Antibody Fv edits against a HalOD1 output domain-containing protein

The target is a HalOD1 output domain-containing protein from Halegenticoccus: MPPAKSDTEAHHFSYAEEGEVSVDVVTAVAEVIGDDPLEMKPLRDVLDPDALDELIRSMADTEGTVSFELAGCEVSVRGDGGIVVYDDS

Starting Fv, numbered sequentially along each chain: VH: QVQLVQSGAEVKKPGSSVKVSCKASGDTFDDYAVSWVRQAPGQGLEWMGGILPIYGIPNYAPKFQDTVTITADKSTNTVYMEMRSLRSEDTAVYYCASRLESDEPHSGFDPWGQGTLVTVSS VL: QSALTQPASVSGSPGQSITISCTGTSSDDGLLEYVSWYQQHPGKAPKLMIFDVSKRPSGVSNRFSGSKSGNTASLTISGLQVEDEADYYCSSNPGKKSLKVFGGGTKLTVL

Structure prediction before any mutation:
Amino acid sequence: MPPAKSDTEAHHFSYAEEGEVSVDVVTAVAEVIGDDPLEMKPLRDVLDPDALDELIRSMADTEGTVSFELAGCEVSVRGDGGIVVYDDS
Amino acid sequence: QVQLVQSGAEVKKPGSSVKVSCKASGDTFDDYAVSWVRQAPGQGLEWMGGILPIYGIPNYAPKFQDTVTITADKSTNTVYMEMRSLRSEDTAVYYCASRLESDEPHSGFDPWGQGTLVTVSS
Amino acid sequence: QSALTQPASVSGSPGQSITISCTGTSSDDGLLEYVSWYQQHPGKAPKLMIFDVSKRPSGVSNRFSGSKSGNTASLTISGLQVEDEADYYCSSNPGKKSLKVFGGGTKLTVL
């Protein structure tokens, strides 16, 4: 569950089951890096946002995790409603 | 390549509201941000806010936060800017603009819509 | 007043080089990040000429170049031509806020 062997700070967010988790992911990463979400690298450059939304819904209430990198941050999305953004700075 | 076509000119009375549309053609918005920039007659450019149309995530300049609502309809590739409680000093050309297609963040505004003149007559 | 200061006007003759400045009013390093420059002819929408300080979009003449030193960004137009007569705007993200700001604009006159 922890990131690789670096001095990272974990930032914790959550998502609602009836929402689209991709929206919460973009919002969370923008908050962590202190940038305008309108100016960030698009999530679609990393993965299909609709596919992420569908996958996380299928993992509801599990300890399953999807991990990827966005805008220089490692992101972990959990089926139990958690989002963790790791900031290496 | 995205092309942006805006709705036509509007004449409004003070205290009313206006809703300007910005439709993408030639391509979909995808993850492109769309921003709104206004220009009063003889004045400079002023960023109002924008939206990520796929996610519905807006961001606003503080000056406009209470009077402007930016929304998107992904199914029609259209972004809307609604401004409420219009005053005569809101008379301006309103532009929508997209972010330059690039892997790089902060790549600037390209393309721009043709502009929509909104006249608020007292 | 805008957080980005530009001269109100500059002028030059055909063939000359001119420079338009854009100066931030804050000492924060982030004020002049991702500087862009826009050209606007009367009655037309702005056109992106430079982004990220010095990058040119496809189709923009290499007569246009951008640079930054300290808290001042510069747009340089070499080999000045009559069609370069327009208004020019810089833009940047001020301070630690991730919001776009435009400079007040510079009218370039070609004599």
């Amino acid at each position: 569950m922890p990131p690789a062997k670096s001095d990272t700070e974990a930032h914790h967010f959550s998502y609602a089951e009836e929402g689209e988790v991709s929206v919460d992911v973009v919002t969370a990463v923008a908050e962590v890096i202190g940038d305008d979400p309108l100016e960030m690298k698009p999530l679609r450059d990393v993965l299909d946002p609709d596919a992420l939304d569908e996958l996380i819904r299928s993992m509801a209430d599990t300890e399953g995790t999807v991990s990827f990198e966005l805008a220089g941050c490692e992101v972990s999305v959990r089926g139990d409603g958690g989002i963790v953004v790791y900031d290496d700075s | 390549q995205v092309q942006l076509v805006q709705s036509g000119a509007e004449v409004k009375k003070p205290g009313s509201s206006v809703k300007v549309s910005c439709k993408a053609s030639g391509d979909t918005f995808d993850d492109y941000a769309v921003s709104w920039v206004r220009q009063a007659p003889g004045q400079g450019l002023e960023w109002m806010g924008g939206i990520l149309p796929i996610y519905g995530i807006p961001n606003y300049a503080p000056k406009f936060q209470d009077t402007v609502t930016i929304t998107a309809d992904k199914s029609t590739n259209t972004v809307y800017m609604e401004m409420r409680s219009l005053r005569s000093e809101d008379t301006a050309v309103y532009y929508c603009a997209s972010r330059l297609e690039s892997d790089e963040p902060h790549s600037g505004f390209d393309p721009w819509g043709q502009g929509t003149l909104v006249t608020v007559s007292s | 007043q805008s957080a980005l200061t530009q001269p109100a006007s500059v002028s030059g003759s055909p063939g000359q080089s001119i420079t338009i400045s854009c100066t931030g009013t804050s000492s924060d390093d982030g004020l002049l990040e991702y500087v862009s420059w826009y050209q606007q002819h009367p009655g037309k929408a702005p056109k992106l000429m430079i982004f990220d300080v010095s990058k040119r979009p496809s189709g923009v003449s290499n007569r246009f170049s951008g640079s930054k030193s300290g808290n001042t960004a510069s747009l340089t137009i070499s080999g000045l031509q009559v069609e370069d007569e327009a208004d020019y705007y810089c833009s940047s993200n001020p301070g630690k806020k991730s919001l776009k700001v435009f400079g007040g604009g510079t009218k370039l006159t070609v004599l």

All structures and outcomes here are computed predictions, and none has been checked by experiment.

1. The first variant is heavy-chain Y55F+L100K. Y55, in CDR-H2, rests against target S22, V23, V26 and P49, while L100, in CDR-H3, has no lasting target contact. The variant is expected to be a stronger binder and becomes the current lead. F55 keeps those contacts and adds target L43, K100 stays unengaged, and heavy-chain D31 leaves target P42. Dropping the hydroxyl plausibly suits this mostly nonpolar patch, though the pair does not separate the two edits.

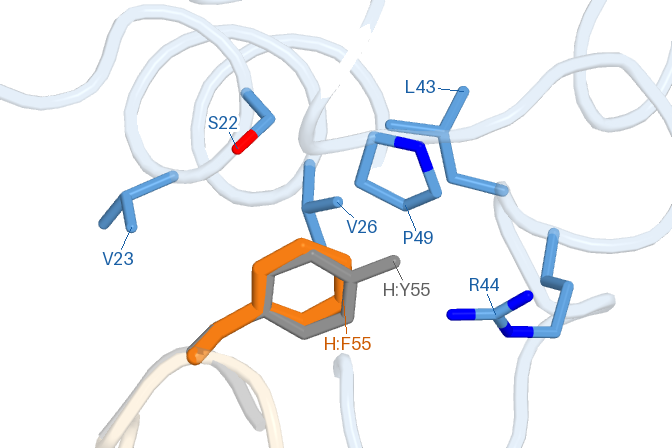
Heavy-chain Y55F, with the old side chain gray, the new one orange, and target residues including V23, V26, L43 and P49 blue. Each close-up shows one of several predicted models, with close polar atoms joined by dashes; a bond that most other predictions lack is treated as absent in the text.

2. Heavy-chain F55M+N59T changes that ring along with a CDR-H2 asparagine that hydrogen-bonds to target D36 and lies against L38. A weaker binder is expected. T59 still reaches both residues, but M55 misses target L43 and P49, and heavy-chain R99 loses its hydrogen bond to the target L38 backbone. Methionine may cover the patch less fully than a ring.

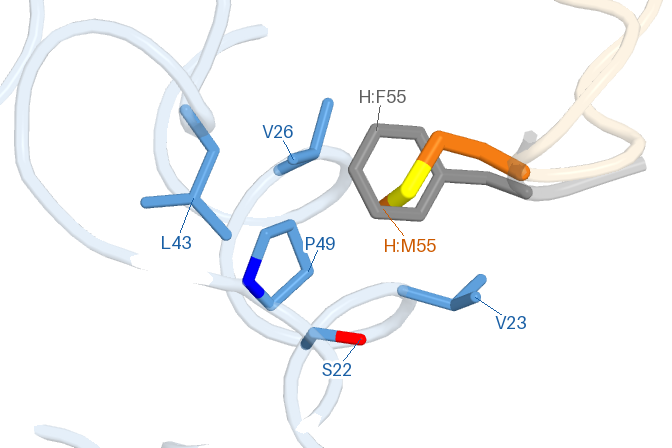
Heavy-chain F55M beside target S22, V23, V26, L43 and P49.

3. Heavy-chain F55Q puts an amide where the ring spans target S22, V23, V26, L43 and P49. This is expected to be a much weaker binder. Q55 only grazes V23, L43 and P49, probably because a flexible polar side chain gains little from a hydrophobic surface.

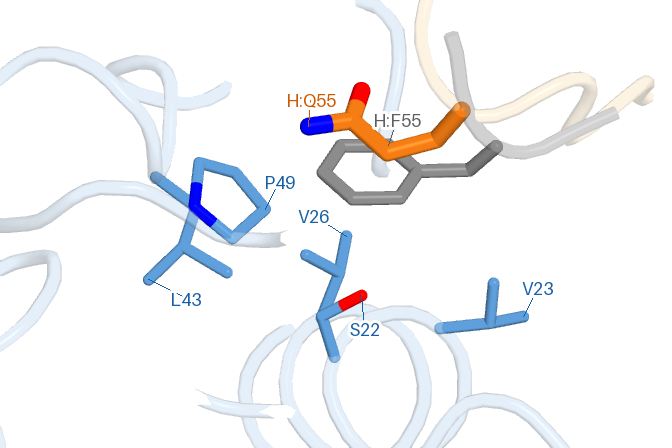
Heavy-chain F55Q with target S22, V23, V26, L43 and P49.

4. Heavy-chain E101Q neutralizes a CDR-H3 residue that sits against target P42. The result is expected to be a stronger binder, and the edit joins the current lead. Q101 touches the same proline, so the contacts do not explain the gain. Less negative charge near an acidic target might help in this particular background.

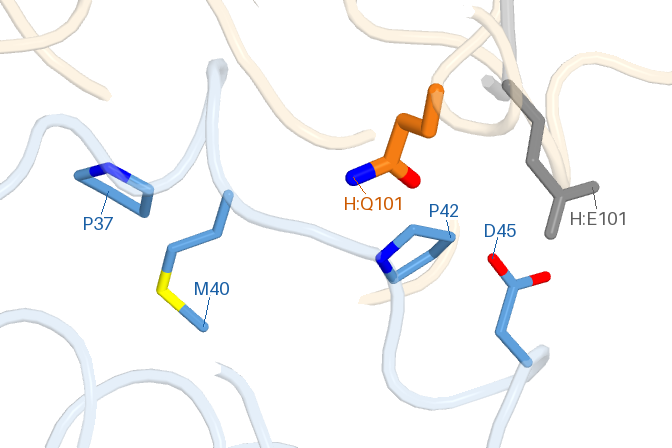
Heavy-chain E101Q near target P37, M40, P42 and D45.

5. Heavy-chain Q101W brings a bulky indole to that contact with target P42. The expectation is a much weaker binder. W101 keeps P42, adds target L38 and hydrogen-bonds to the P37 backbone, while heavy-chain R99 stops packing against target E39. The ring may crowd its neighbors at a cost that outweighs its added contacts.

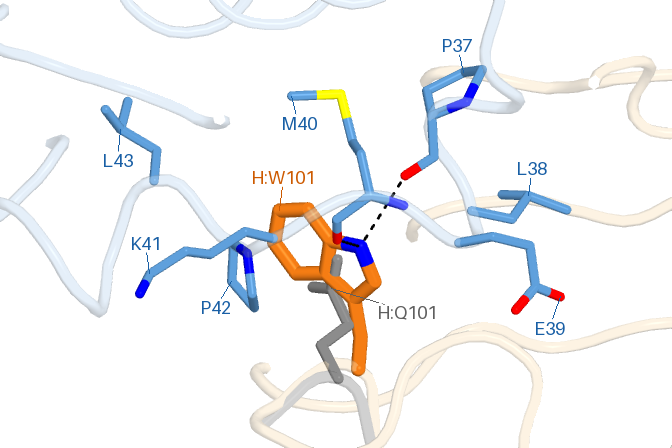
Heavy-chain Q101W along the target stretch from P37 to L43.

6. This variant combines heavy-chain F55Y + light-chain K100Y. F55 covers the nonpolar patch, and light-chain K100, in CDR-L3, forms salt bridges with target D36 and E39. It is expected to be a much weaker binder. Y55 loses target S22 and L43, while Y100 packs and hydrogen-bonds with E39 but cannot replace the ion pairs. Both losses could contribute.

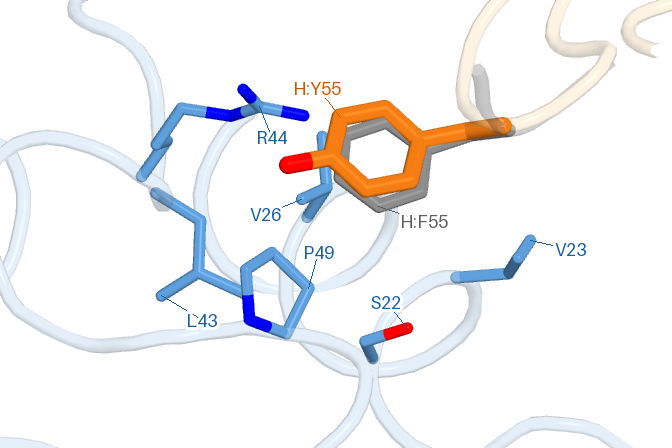
Heavy-chain F55Y among target S22, V23, V26, L43, R44 and P49.

7. In heavy-chain D31Q+I51Y, the CDR-H1 aspartate starts out salt-bridged to target R44, and the CDR-H2 isoleucine just brushes target L38. The pair is expected to give a weaker binder. Q31 merely leans on R44, and Y51 remains marginal. Heavy-chain L52 and N59 lose packing with target P37 and L38, respectively, although heavy-chain P105 gains target M40 and heavy-chain H106 bonds to target D35. The missing salt bridge or a shifted CDR-H2 could be responsible.

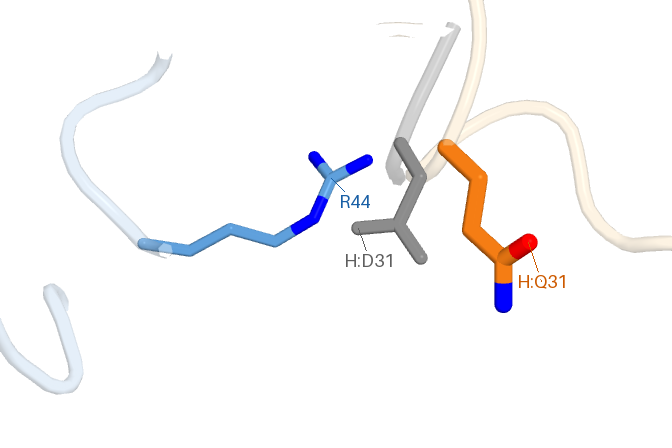
Heavy-chain D31Q next to target R44.

8. Heavy-chain F29I+H106R replaces a CDR-H1 residue with no persistent target contact and a CDR-H3 histidine that skims target E39. This is expected to be a stronger binder, and both edits enter the current lead. R106 forms a salt bridge with target D35, packs against E39 and makes a backbone hydrogen bond to it. A long cation suits this acidic loop and is the likelier cause, though I29, still unengaged, could act indirectly.

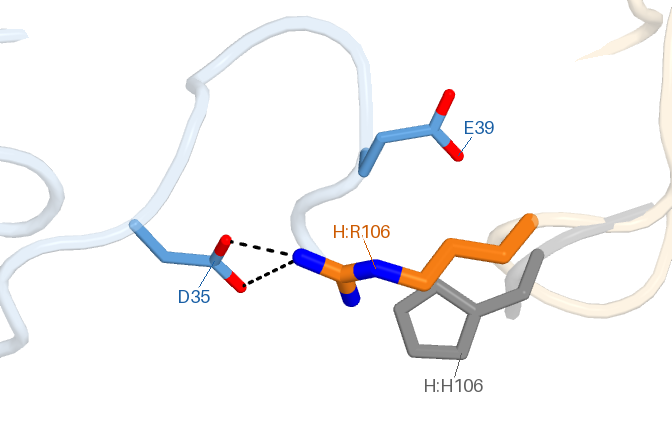
Heavy-chain H106R with target D35 and E39.

9. Light-chain N93T+K100W alters CDR-L3, where N93 hydrogen-bonds to target E39 and K100 pairs with target D36 and E39. A much weaker binder is expected. T93 holds no stable contact and W100 hardly reaches E39. Light-chain K96 and S98 settle against target G34 and D36, but that apparently cannot make up for the lost polar interactions.

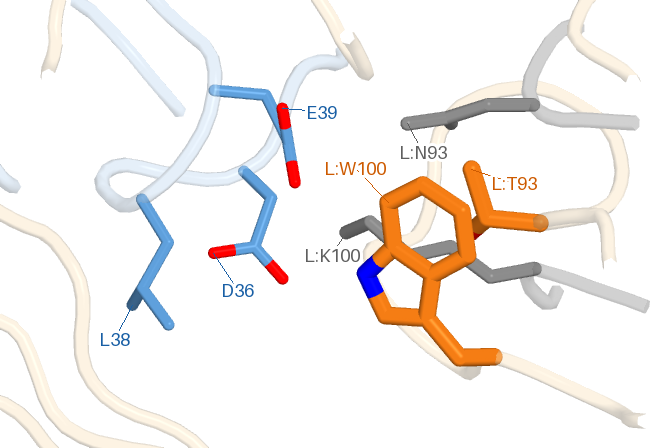
Light-chain N93T+K100W near target D36, L38 and E39.

10. Heavy-chain D31N+R106T swaps the salt-bridge partners of target R44 and D35 for neutral residues. The variant is expected to be a far weaker binder. N31 retains a hydrogen bond to R44, T106 falls away from target D35 and E39, and heavy-chain N59 comes off target L38. Losing both charge pairs is the probable cause, with each edit's share unknown.

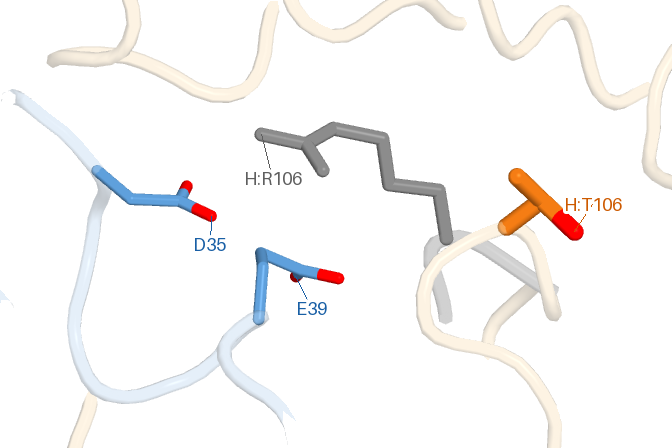
Heavy-chain R106T with target D35 and E39.

11. Light-chain K96N changes a CDR-L3 lysine in glancing contact with target G34 and D35. Binding is expected to be about the same, so the current lead keeps K96. N96 only brushes G34. The lysine had no salt bridge to give up, which may be why its charge matters little.

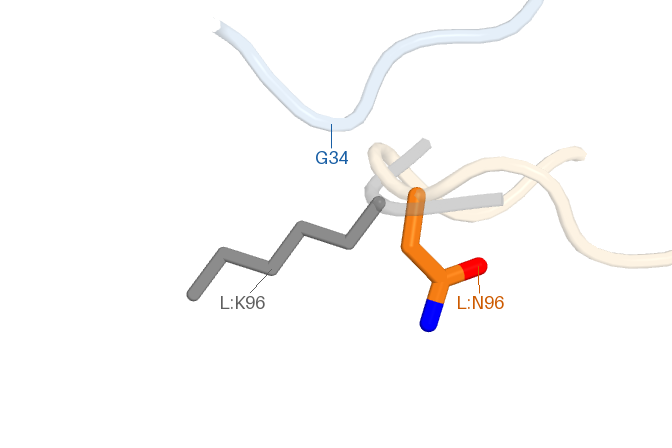
Light-chain K96N beside target G34.

12. Next is heavy-chain A33W + light-chain K97L. A33, in CDR-H1, nestles against target L38, whereas K97, in CDR-L3, has no regular target partner. This is expected to be a much weaker binder. No reliable bound arrangement emerges, so the new contacts are unknown. Tryptophan may not fit where a methyl group met L38, but an effect of K97L cannot be excluded.

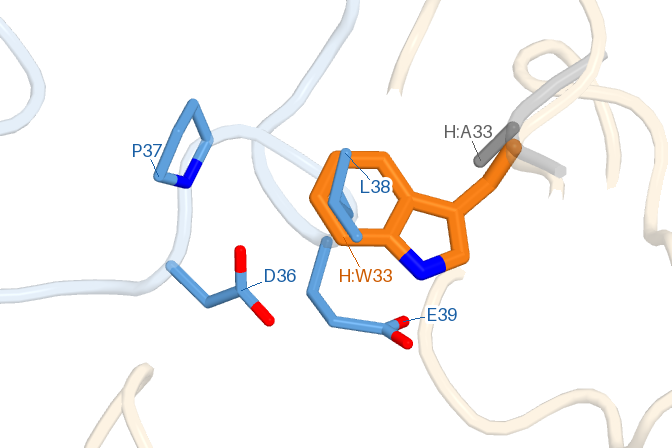
Heavy-chain A33W, overlaid on the current lead's pose, with target D36, P37, L38 and E39.

13. Heavy-chain S35N+F55M edits a CDR-H1 serine at the fringe of target L38 and the ring on the nonpolar patch. The expected result is a weaker binder. N35 stays peripheral, M55 again misses target L43 and P49, and heavy-chain L52 and N59 lose their packing on the target's P37–L38 segment. The parallel with variant 2 suggests methionine fits poorly, though neither variant tests it alone.

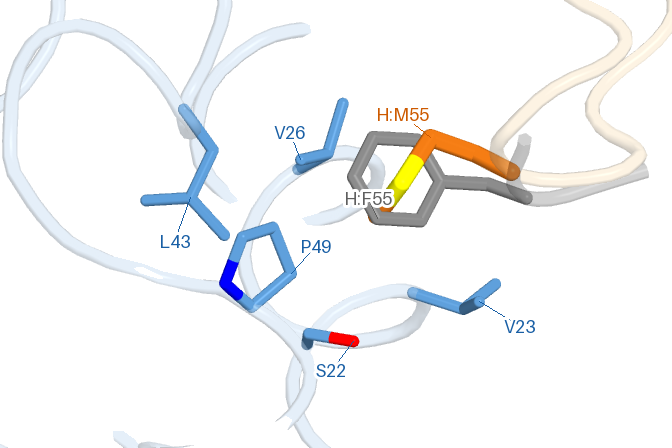
Heavy-chain F55M with target S22, V23, V26, L43 and P49.

14. Heavy-chain R99Q+R106S replaces two CDR-H3 arginines. R99 pairs with target E39 and bonds to the L38 backbone, while R106 engages target D35 and E39. Together the edits are expected to make a much weaker binder. Q99 keeps just a hydrogen bond to E39, S106 scarcely meets it, and heavy-chain D103 now lies near the like-charged target D45. The loop seems to have lost its charge match with the target.

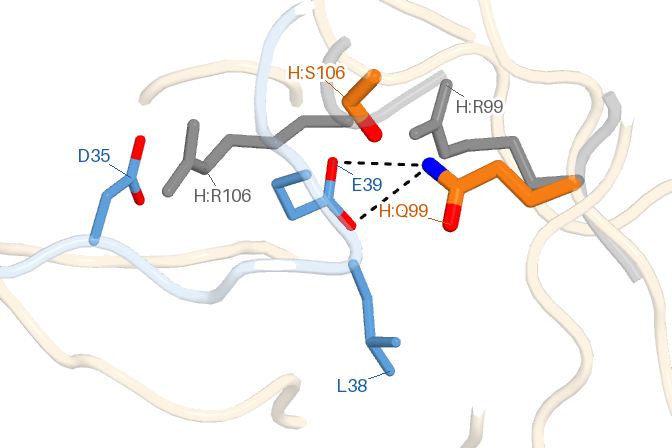
Heavy-chain R99Q+R106S around target D35, L38 and E39.

15. Heavy-chain F55Y alone restores the hydroxyl to the ring touching target S22, V23, V26, L43 and P49. It is expected to be a weaker binder. Y55 holds V23, V26 and P49 but gives up S22 and L43. This isolates the preference for phenylalanine, perhaps because accommodating a hydroxyl shifts the ring on the patch.

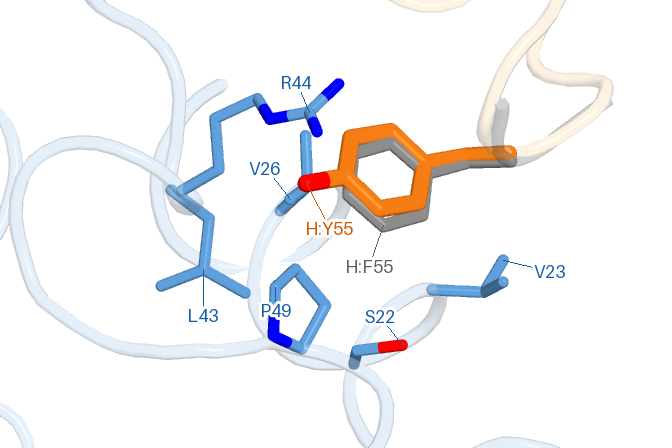
Heavy-chain F55Y beside target S22, V23, V26, L43, R44 and P49.

16. Heavy-chain F55Y+P105T couples the same ring edit with the replacement of a CDR-H3 proline that grazes target E39. Now a much weaker binder is expected. Y55 sheds the same contacts, T105 makes no consistent contact, and heavy-chain R106 loses its backbone hydrogen bond to E39. Comparison with variant 15 points to an added cost from P105T, possibly because proline shapes the loop that presents R106.

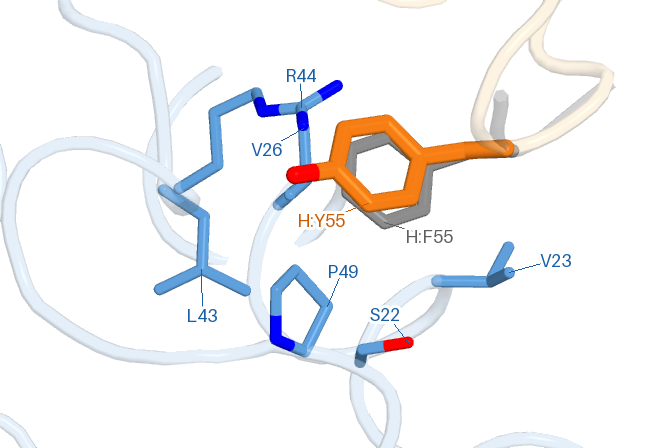
Heavy-chain F55Y and nearby target S22, V23, V26, L43, R44 and P49.

17. Heavy-chain I51R + light-chain K96N changes two residues in faint contact with the target, I51 at L38 and K96 at G34 and D35. This variant is expected to be a far weaker binder. Those contacts stay faint, but heavy-chain F55 loses target S22. Since K96N alone made little difference, I51R is the likely cause, perhaps by disturbing the packing that supports CDR-H2.

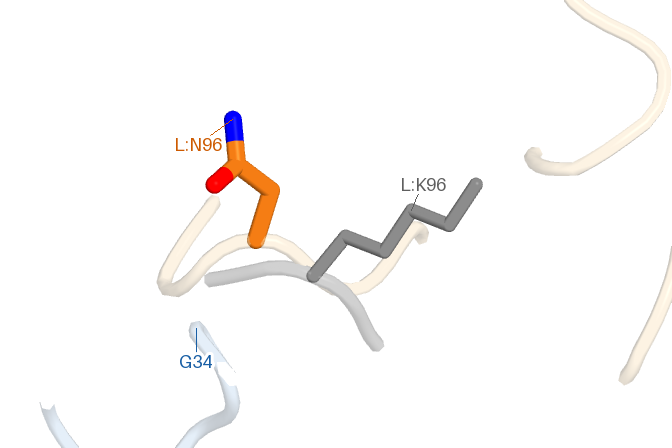
Light-chain K96N next to target G34.

18. Heavy-chain Q101E returns a negative charge to the residue resting on target P42. The variant is expected to bind about as well as the current lead, which keeps Q101. E101 retains P42 and adds packing and a salt bridge with target R44. That bridge, absent before variant 4, may offset the cost of the charge, so glutamine's advantage appears to depend on context.

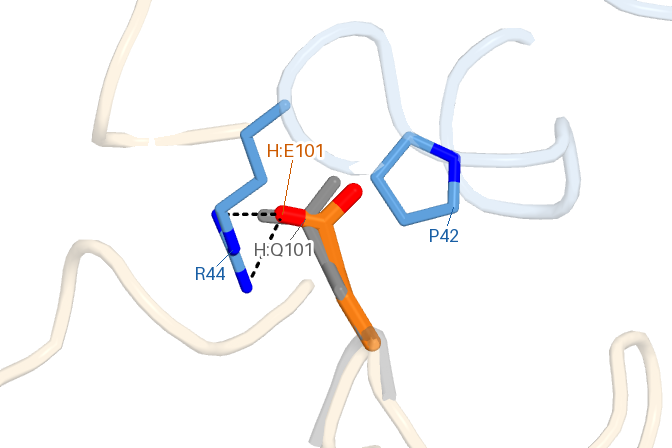
Heavy-chain Q101E with target P42 and R44.

The best design overall is variant 8, carrying heavy-chain F29I+Y55F+L100K+E101Q+H106R and an unchanged light chain. It is expected to be a much stronger binder than the start, and its interface is modelled with confidence.

Final sequence: VH: QVQLVQSGAEVKKPGSSVKVSCKASGDTIDDYAVSWVRQAPGQGLEWMGGILPIFGIPNYAPKFQDTVTITADKSTNTVYMEMRSLRSEDTAVYYCASRKQSDEPRSGFDPWGQGTLVTVSS VL: QSALTQPASVSGSPGQSITISCTGTSSDDGLLEYVSWYQQHPGKAPKLMIFDVSKRPSGVSNRFSGSKSGNTASLTISGLQVEDEADYYCSSNPGKKSLKVFGGGTKLTVL

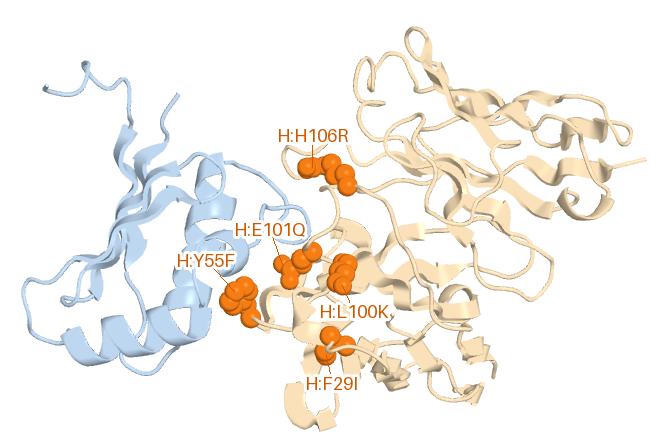
The whole final complex, with the target pale blue, the binder pale orange, and side chains that differ from the start as orange spheres.

For this target, the predictions favor positive charge aimed at the acidic loop holding D35, D36 and E39. Heavy-chain R99 and R106 and light-chain K100 supply the salt bridges, supported by hydrogen bonds from heavy-chain N59 and light-chain N93. Placement seems to matter, since the peripheral charge of light-chain K96 is dispensable. Target R44 takes the opposite partner, the acid of heavy-chain D31.

They also favor phenylalanine at heavy-chain 55, spanning target V23, V26, L43 and P49, over tyrosine, glutamine and probably methionine. Heavy-chain A33, L52 and I57 extend that nonpolar contact to target P37 and L38, and either glutamine or glutamate serves at heavy-chain 101 in the final background.

The predictions argue against tryptophan at heavy-chain 101 and, on the evidence of paired edits, against bulk at heavy-chain 33, replacing heavy-chain I51 or P105, or trading the salt-bridging residues at the acidic loop and heavy-chain 31 for neutral ones.